Q: The target is a PerC family transcriptional regulator from Enterobacter, possibly a single domain of it.

Target sequence: MVIIPDVMHDPVALKLESAKFWRRAATRWLYVLNRCHNKEQQEAIRRRRDFCIKMSKEKNSTDNLMHYI

Starting nanobody, numbered sequentially: QVQLVESGGGVVQAGGSLRLSCAASGSDLSDYIVAWYRQAPGNVRRLVAAISSDGDEINYEDSVRGRFTISRDNAENTVSLQMNSLKPEDTAIYYCNVIPLDREYEEEDDSWGQGTQVTVSS

All structures and binding effects here are computed, not measured.

Does I33M with E108D weaken or strengthen binding?

A: Neither; predicted binding is steady. In CDR1, Met33 keeps isoleucine's contact with the target's Phe21 and also reaches Arg24. In CDR3, Glu108 only grazes the target's Pro11, and the shorter aspartate makes no lasting contact. The starting design remains the running best.

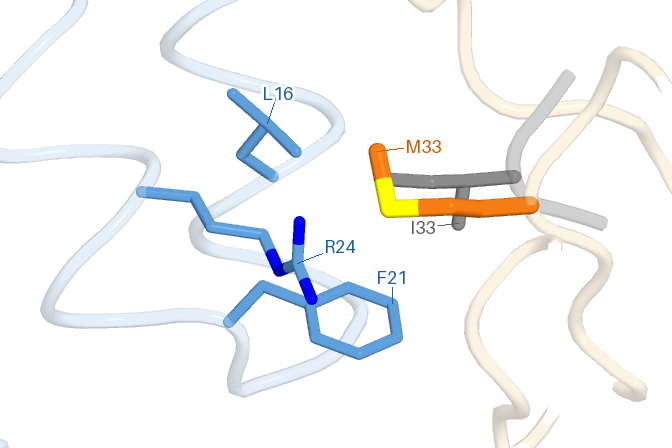
I33M beside the target's Leu16, Phe21 and Arg24, with the old side chain gray, the new one orange and target residues blue. The close-ups each come from a single predicted structure, whose polar contacts are dashed; the text counts only contacts that most of the models share.

Q: True or false: I99S would boost affinity.

A: False; predicted affinity falls sharply. Ile99 in CDR3 rests against the target's Lys15 and Leu16, whereas the serine variant has no reliable placement. A small polar group probably cannot replace that hydrophobic packing.

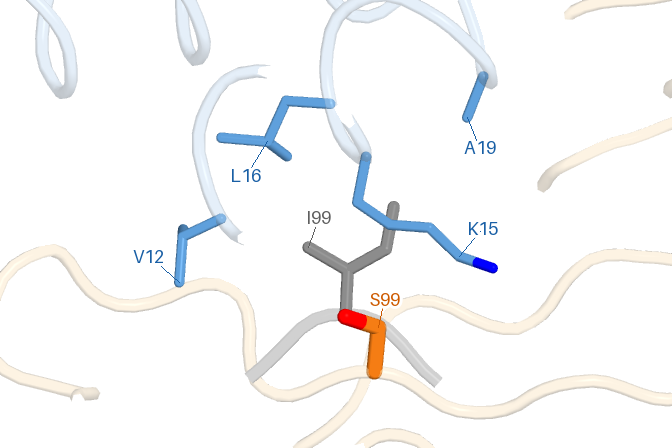
I99S with the target's Val12, Lys15, Leu16 and Ala19.

Q: Is the S52V, Y105R variant likely to gain or lose affinity?

A: Likely neither; predicted affinity holds. In CDR2, Val52 packs against the target's Phe21 and Arg24, which serine only brushes. In CDR3, Tyr105 hydrogen-bonds to the target's Asp6 backbone and touches Asp10; Arg105 instead makes a backbone hydrogen bond with Arg28. The binder's Tyr60 loses its bond to the target's Lys20, so gains and losses may cancel.

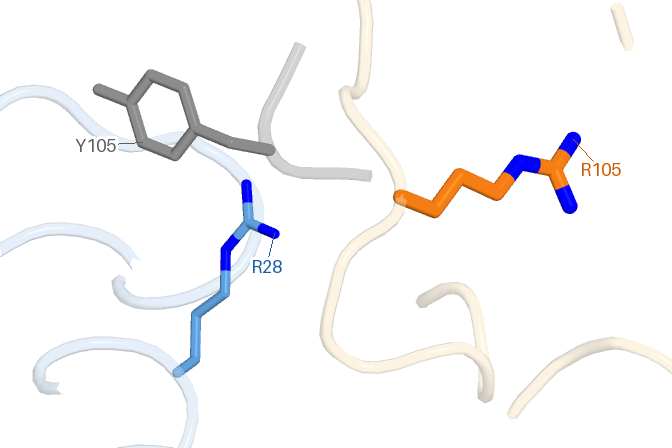
Y105R near the target's Arg28, with the old binder laid onto the new pose.

Q: Does the E106D variant outperform the running best?

A: No; it is predicted to be on par. Neither acid at this CDR3 position holds a contact with the target, so shortening it seems immaterial.

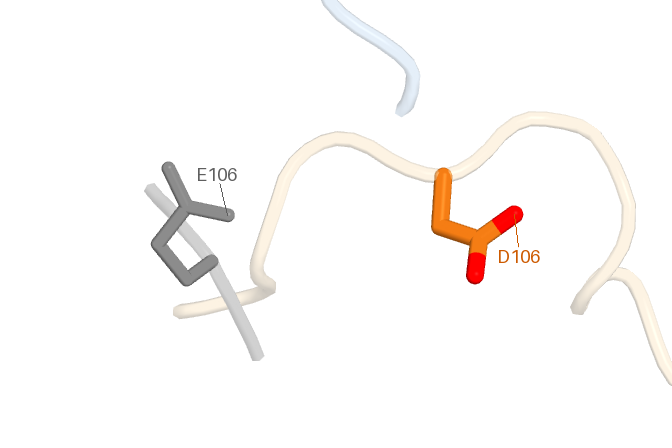
E106D, with the old binder laid onto the new pose and no target residue close enough to draw.

Q: Does I33L weaken or strengthen binding?

A: It strengthens predicted binding and becomes the running best. Leu33 packs against the target's Arg24 as well as Phe21. The binder's Ala50, Ile99 and Tyr105 also gain contacts with the target's Ala19, Phe21 and Val12, respectively. Methionine reached Arg24 without benefit, so leucine's shape may matter by letting its neighbors settle closer.

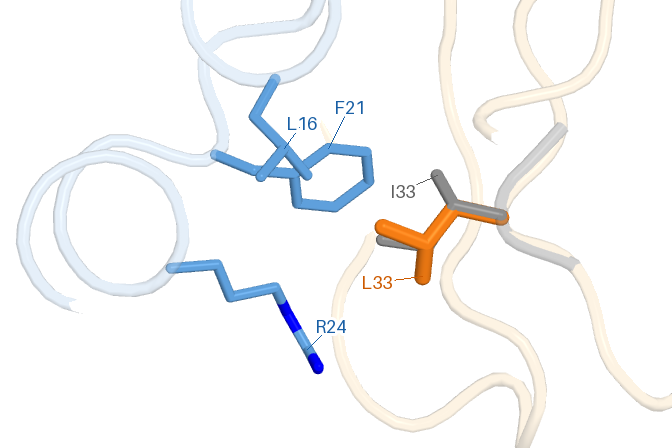
I33L beside the target's Leu16, Phe21 and Arg24.

Q: True or false: Y105E with E106I would boost affinity.

A: True; predicted affinity rises, and both changes carry forward. Position 105 trades tyrosine's packing on the target's Val12 for a salt bridge with Arg28. Ile106 covers the target's Pro11 and Val12, where glutamate had no stable contact. An acid now faces a base and a hydrophobic side chain faces a nonpolar patch, plausibly outweighing the lost bridge from the binder's Asp110 to the target's Lys15. Neither change can be credited alone.

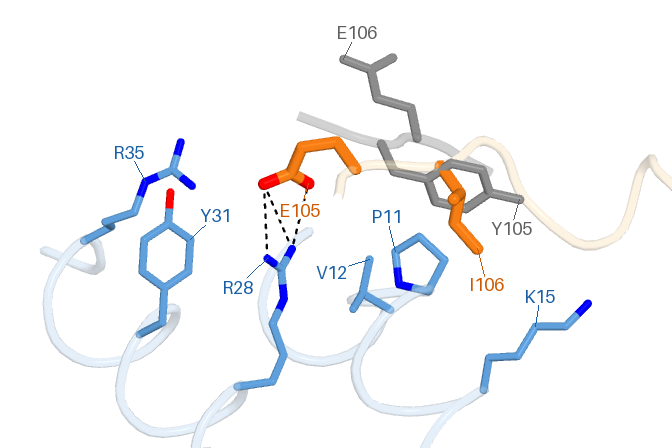
Y105E and E106I with the target's Pro11, Val12, Lys15, Arg28, Tyr31 and Arg35.

Q: Is the P100L, E108D variant likely to gain or lose affinity?

A: It is predicted to lose affinity. Pro100 in CDR3 sits against the target's Val12 and Lys15, while leucine only skims Val12. Neither acid at 108 holds a contact here, so the likelier cause is losing proline's compact ring, which may also brace the loop.

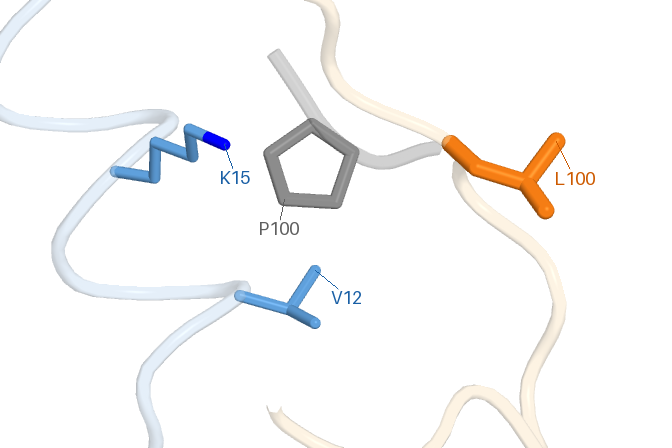
P100L next to the target's Val12 and Lys15.

Q: Does the L33I, I99R variant outperform the running best?

A: No; it is predicted to do far worse, with no dependable pose. Leu33 had packed against the target's Phe21 and Arg24, and Ile99 against Lys15, Leu16, Ala19 and Phe21. The starting design tolerates Ile33, so suspicion falls on arginine, which would bring a long, positive side chain into a largely hydrophobic site beside a lysine.

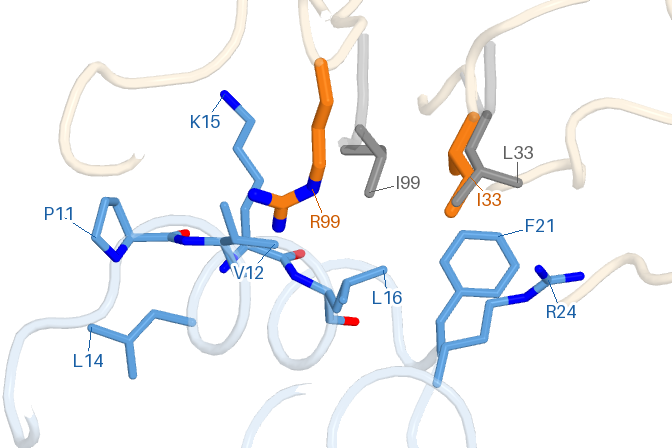
L33I and I99R laid onto the earlier pose, near the target's Lys15, Leu16, Phe21 and Arg24.

Q: Does E57Y weaken or strengthen binding?

A: It greatly weakens predicted binding. Glu57 in CDR2 lies against the target's Phe21 and forms salt bridges with Arg24 and Lys59. The tyrosine variant cannot be placed with confidence, probably because a neutral ring cannot satisfy those positive charges.

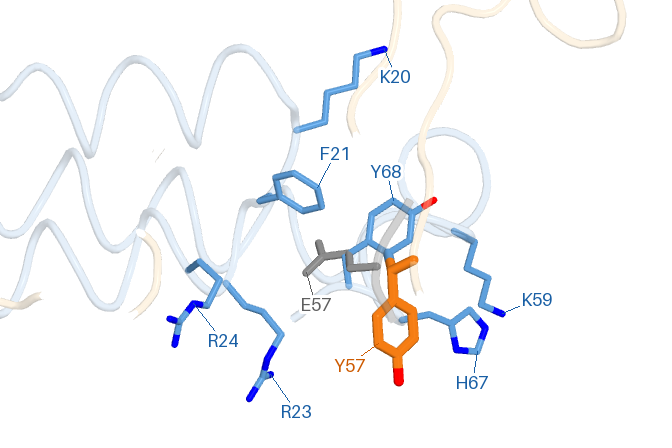
E57Y among the target's Lys20, Phe21, Arg24 and Lys59.

Q: True or false: S52I with D102Q would boost affinity.

A: False; predicted affinity drops steeply, and the pose becomes uncertain. Ser52 had lightly touched the target's Phe21 and Arg24, while Asp102 in CDR3 had packed against Arg28 and made a backbone hydrogen bond with it. Isoleucine might crowd a space that accepts valine, but the contacts do not reveal which change is responsible.

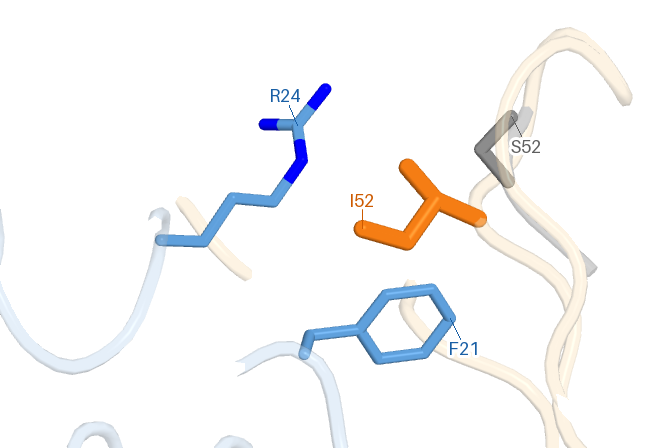
S52I beside the target's Phe21 and Arg24.

Q: Is the E57L, D109W variant likely to gain or lose affinity?

A: It is predicted to lose a great deal, and no convincing pose emerges. The changes remove Glu57's salt bridges with the target's Arg24 and Lys59, and the bridge from Asp109 in CDR3 to the target's Lys15. This fits a need for acid at 57, though tryptophan may contribute to the loss.

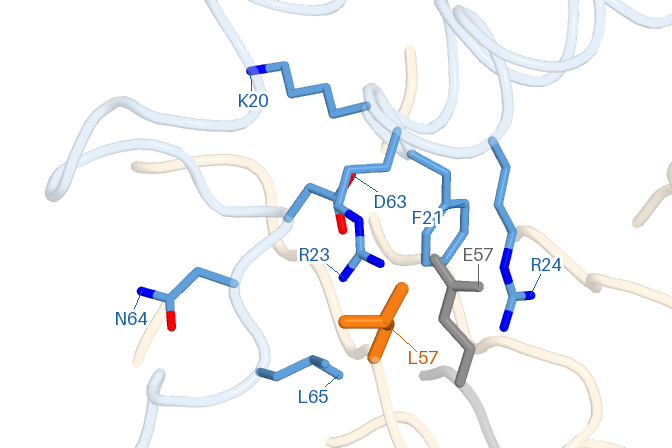
E57L near the target's Lys20, Phe21, Arg23 and Arg24.

Q: Does the I99V, D102W variant outperform the running best?

A: Yes, it is predicted to, and it becomes the running best. Val99 preserves isoleucine's packing against the target's Lys15, Leu16, Ala19 and Phe21. Trp102 retains aspartate's contacts with the target's Arg28, including the backbone hydrogen bond, and extends to Thr27 and Tyr31. The broad ring plausibly helps by covering more helix, although the changes are not tested separately.

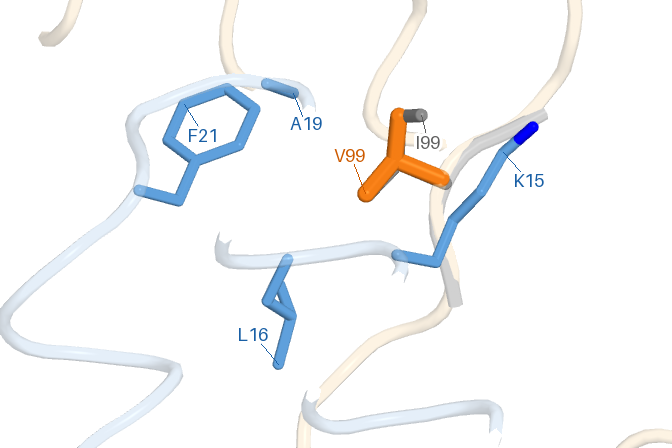
I99V against the target's Lys15, Leu16, Ala19 and Phe21.

Q: Does D31N weaken or strengthen binding?

A: Neither; predicted binding is steady. This CDR1 position has no lasting target contact with either side chain. The binder's Glu105 loses a salt bridge to the target's Arg35 at no evident cost, and the change is not kept.

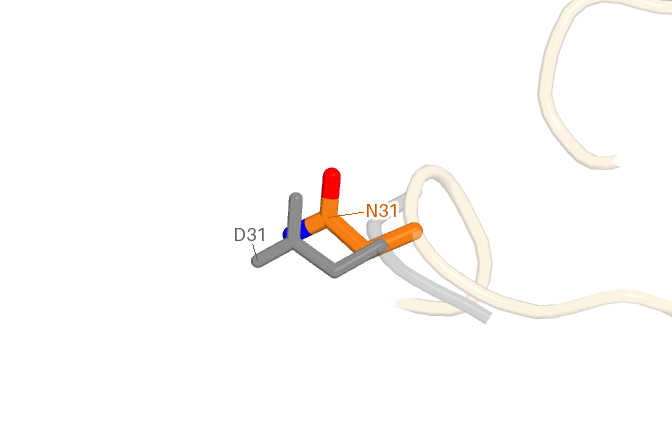
D31N, with no target residue close enough to draw.

Q: True or false: E108D alone would boost affinity.

A: False; predicted affinity stays level. Glu108 now touches and hydrogen-bonds to the target's His9. Aspartate does the same, so either length appears to serve.

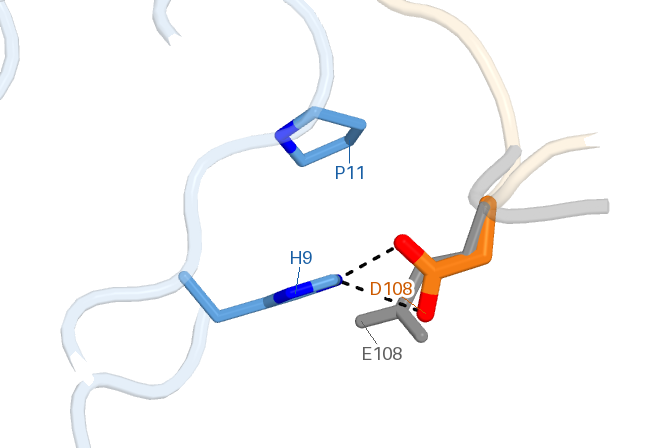
E108D near the target's His9 and Pro11.

Q: Is the E107D, E108D variant likely to gain or lose affinity?

A: Likely neither; predicted affinity holds. Both acids at CDR3 position 107 just graze the target's Pro11, and Asp108 keeps the bond to His9. The binder's Glu105 gains a hydrogen bond to the target's Tyr31, and Ile106 reaches Lys15, without a clear benefit.

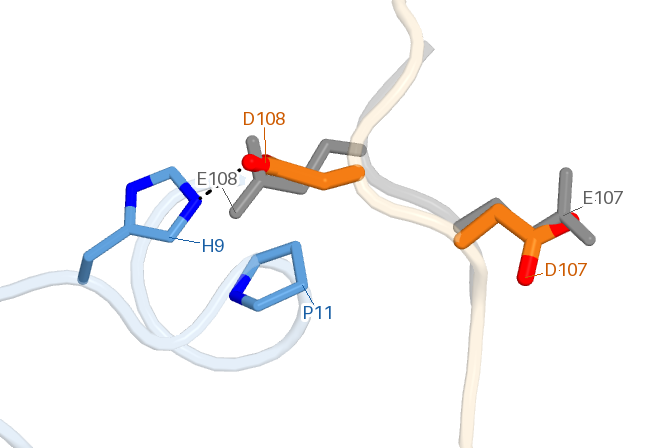
E107D and E108D near the target's His9 and Pro11.

Q: Does the L33M, E108D variant outperform the running best?

A: No; it is predicted to be on par, so neither change is kept. Methionine matches leucine's packing against the target's Phe21 and Arg24. Asp108 gives up the hydrogen bond to the target's His9 and only brushes it and Pro11, suggesting that bond is dispensable.

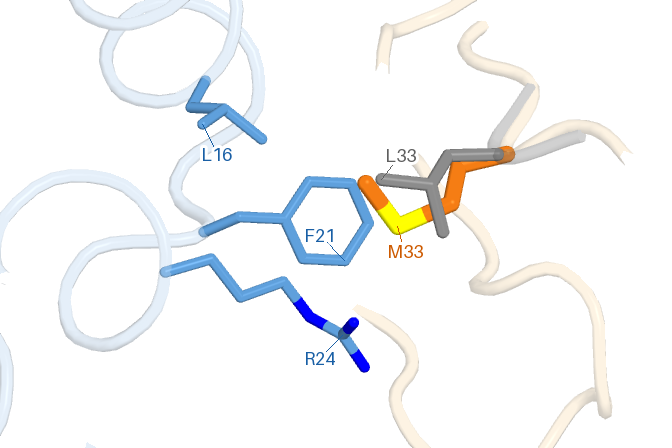
L33M beside the target's Leu16, Phe21 and Arg24.

Q: Which design is best overall?

A: The one carrying I33L, I99V, D102W, Y105E and E106I. It is predicted to bind far better than the start, with moderate confidence in the modelled interface.

Final sequence: QVQLVESGGGVVQAGGSLRLSCAASGSDLSDYLVAWYRQAPGNVRRLVAAISSDGDEINYEDSVRGRFTISRDNAENTVSLQMNSLKPEDTAIYYCNVVPLWREEIEEDDSWGQGTQVTVSS

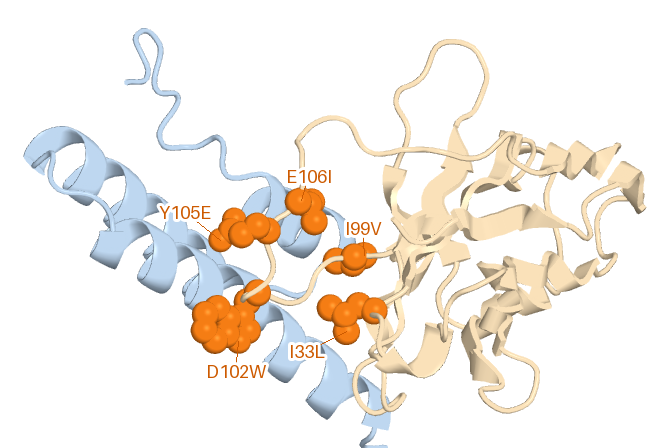
The whole final complex, with the target pale blue, the binder pale orange and side chains that differ from the start as orange spheres.

Q: What does this target want from a binder?

A: The predictions favor hydrophobic cover for the target's Phe21 and the nearby helix: leucine or methionine at binder position 33, valine or isoleucine at 99, and proline at 100. They also favor Ile106 over the target's Pro11 and Val12, and Trp102 across its Thr27, Arg28 and Tyr31, though each arrived with a second change.

Acids suit the surrounding positive charges: the binder's Glu57 meets the target's Arg24 and Lys59, Glu105 meets Arg28 and Arg35, and Asp110 meets Lys15. The binder's Tyr37, Leu47, Asn59 and Tyr60 hold the target's Ser18 to Lys20 stretch, but were never varied.

The predictions argue against small polar or positively charged residues at 99, neutral replacements for Glu57, and leucine at 100. Swapping one acid for another at 106, 107 or 108 offers little.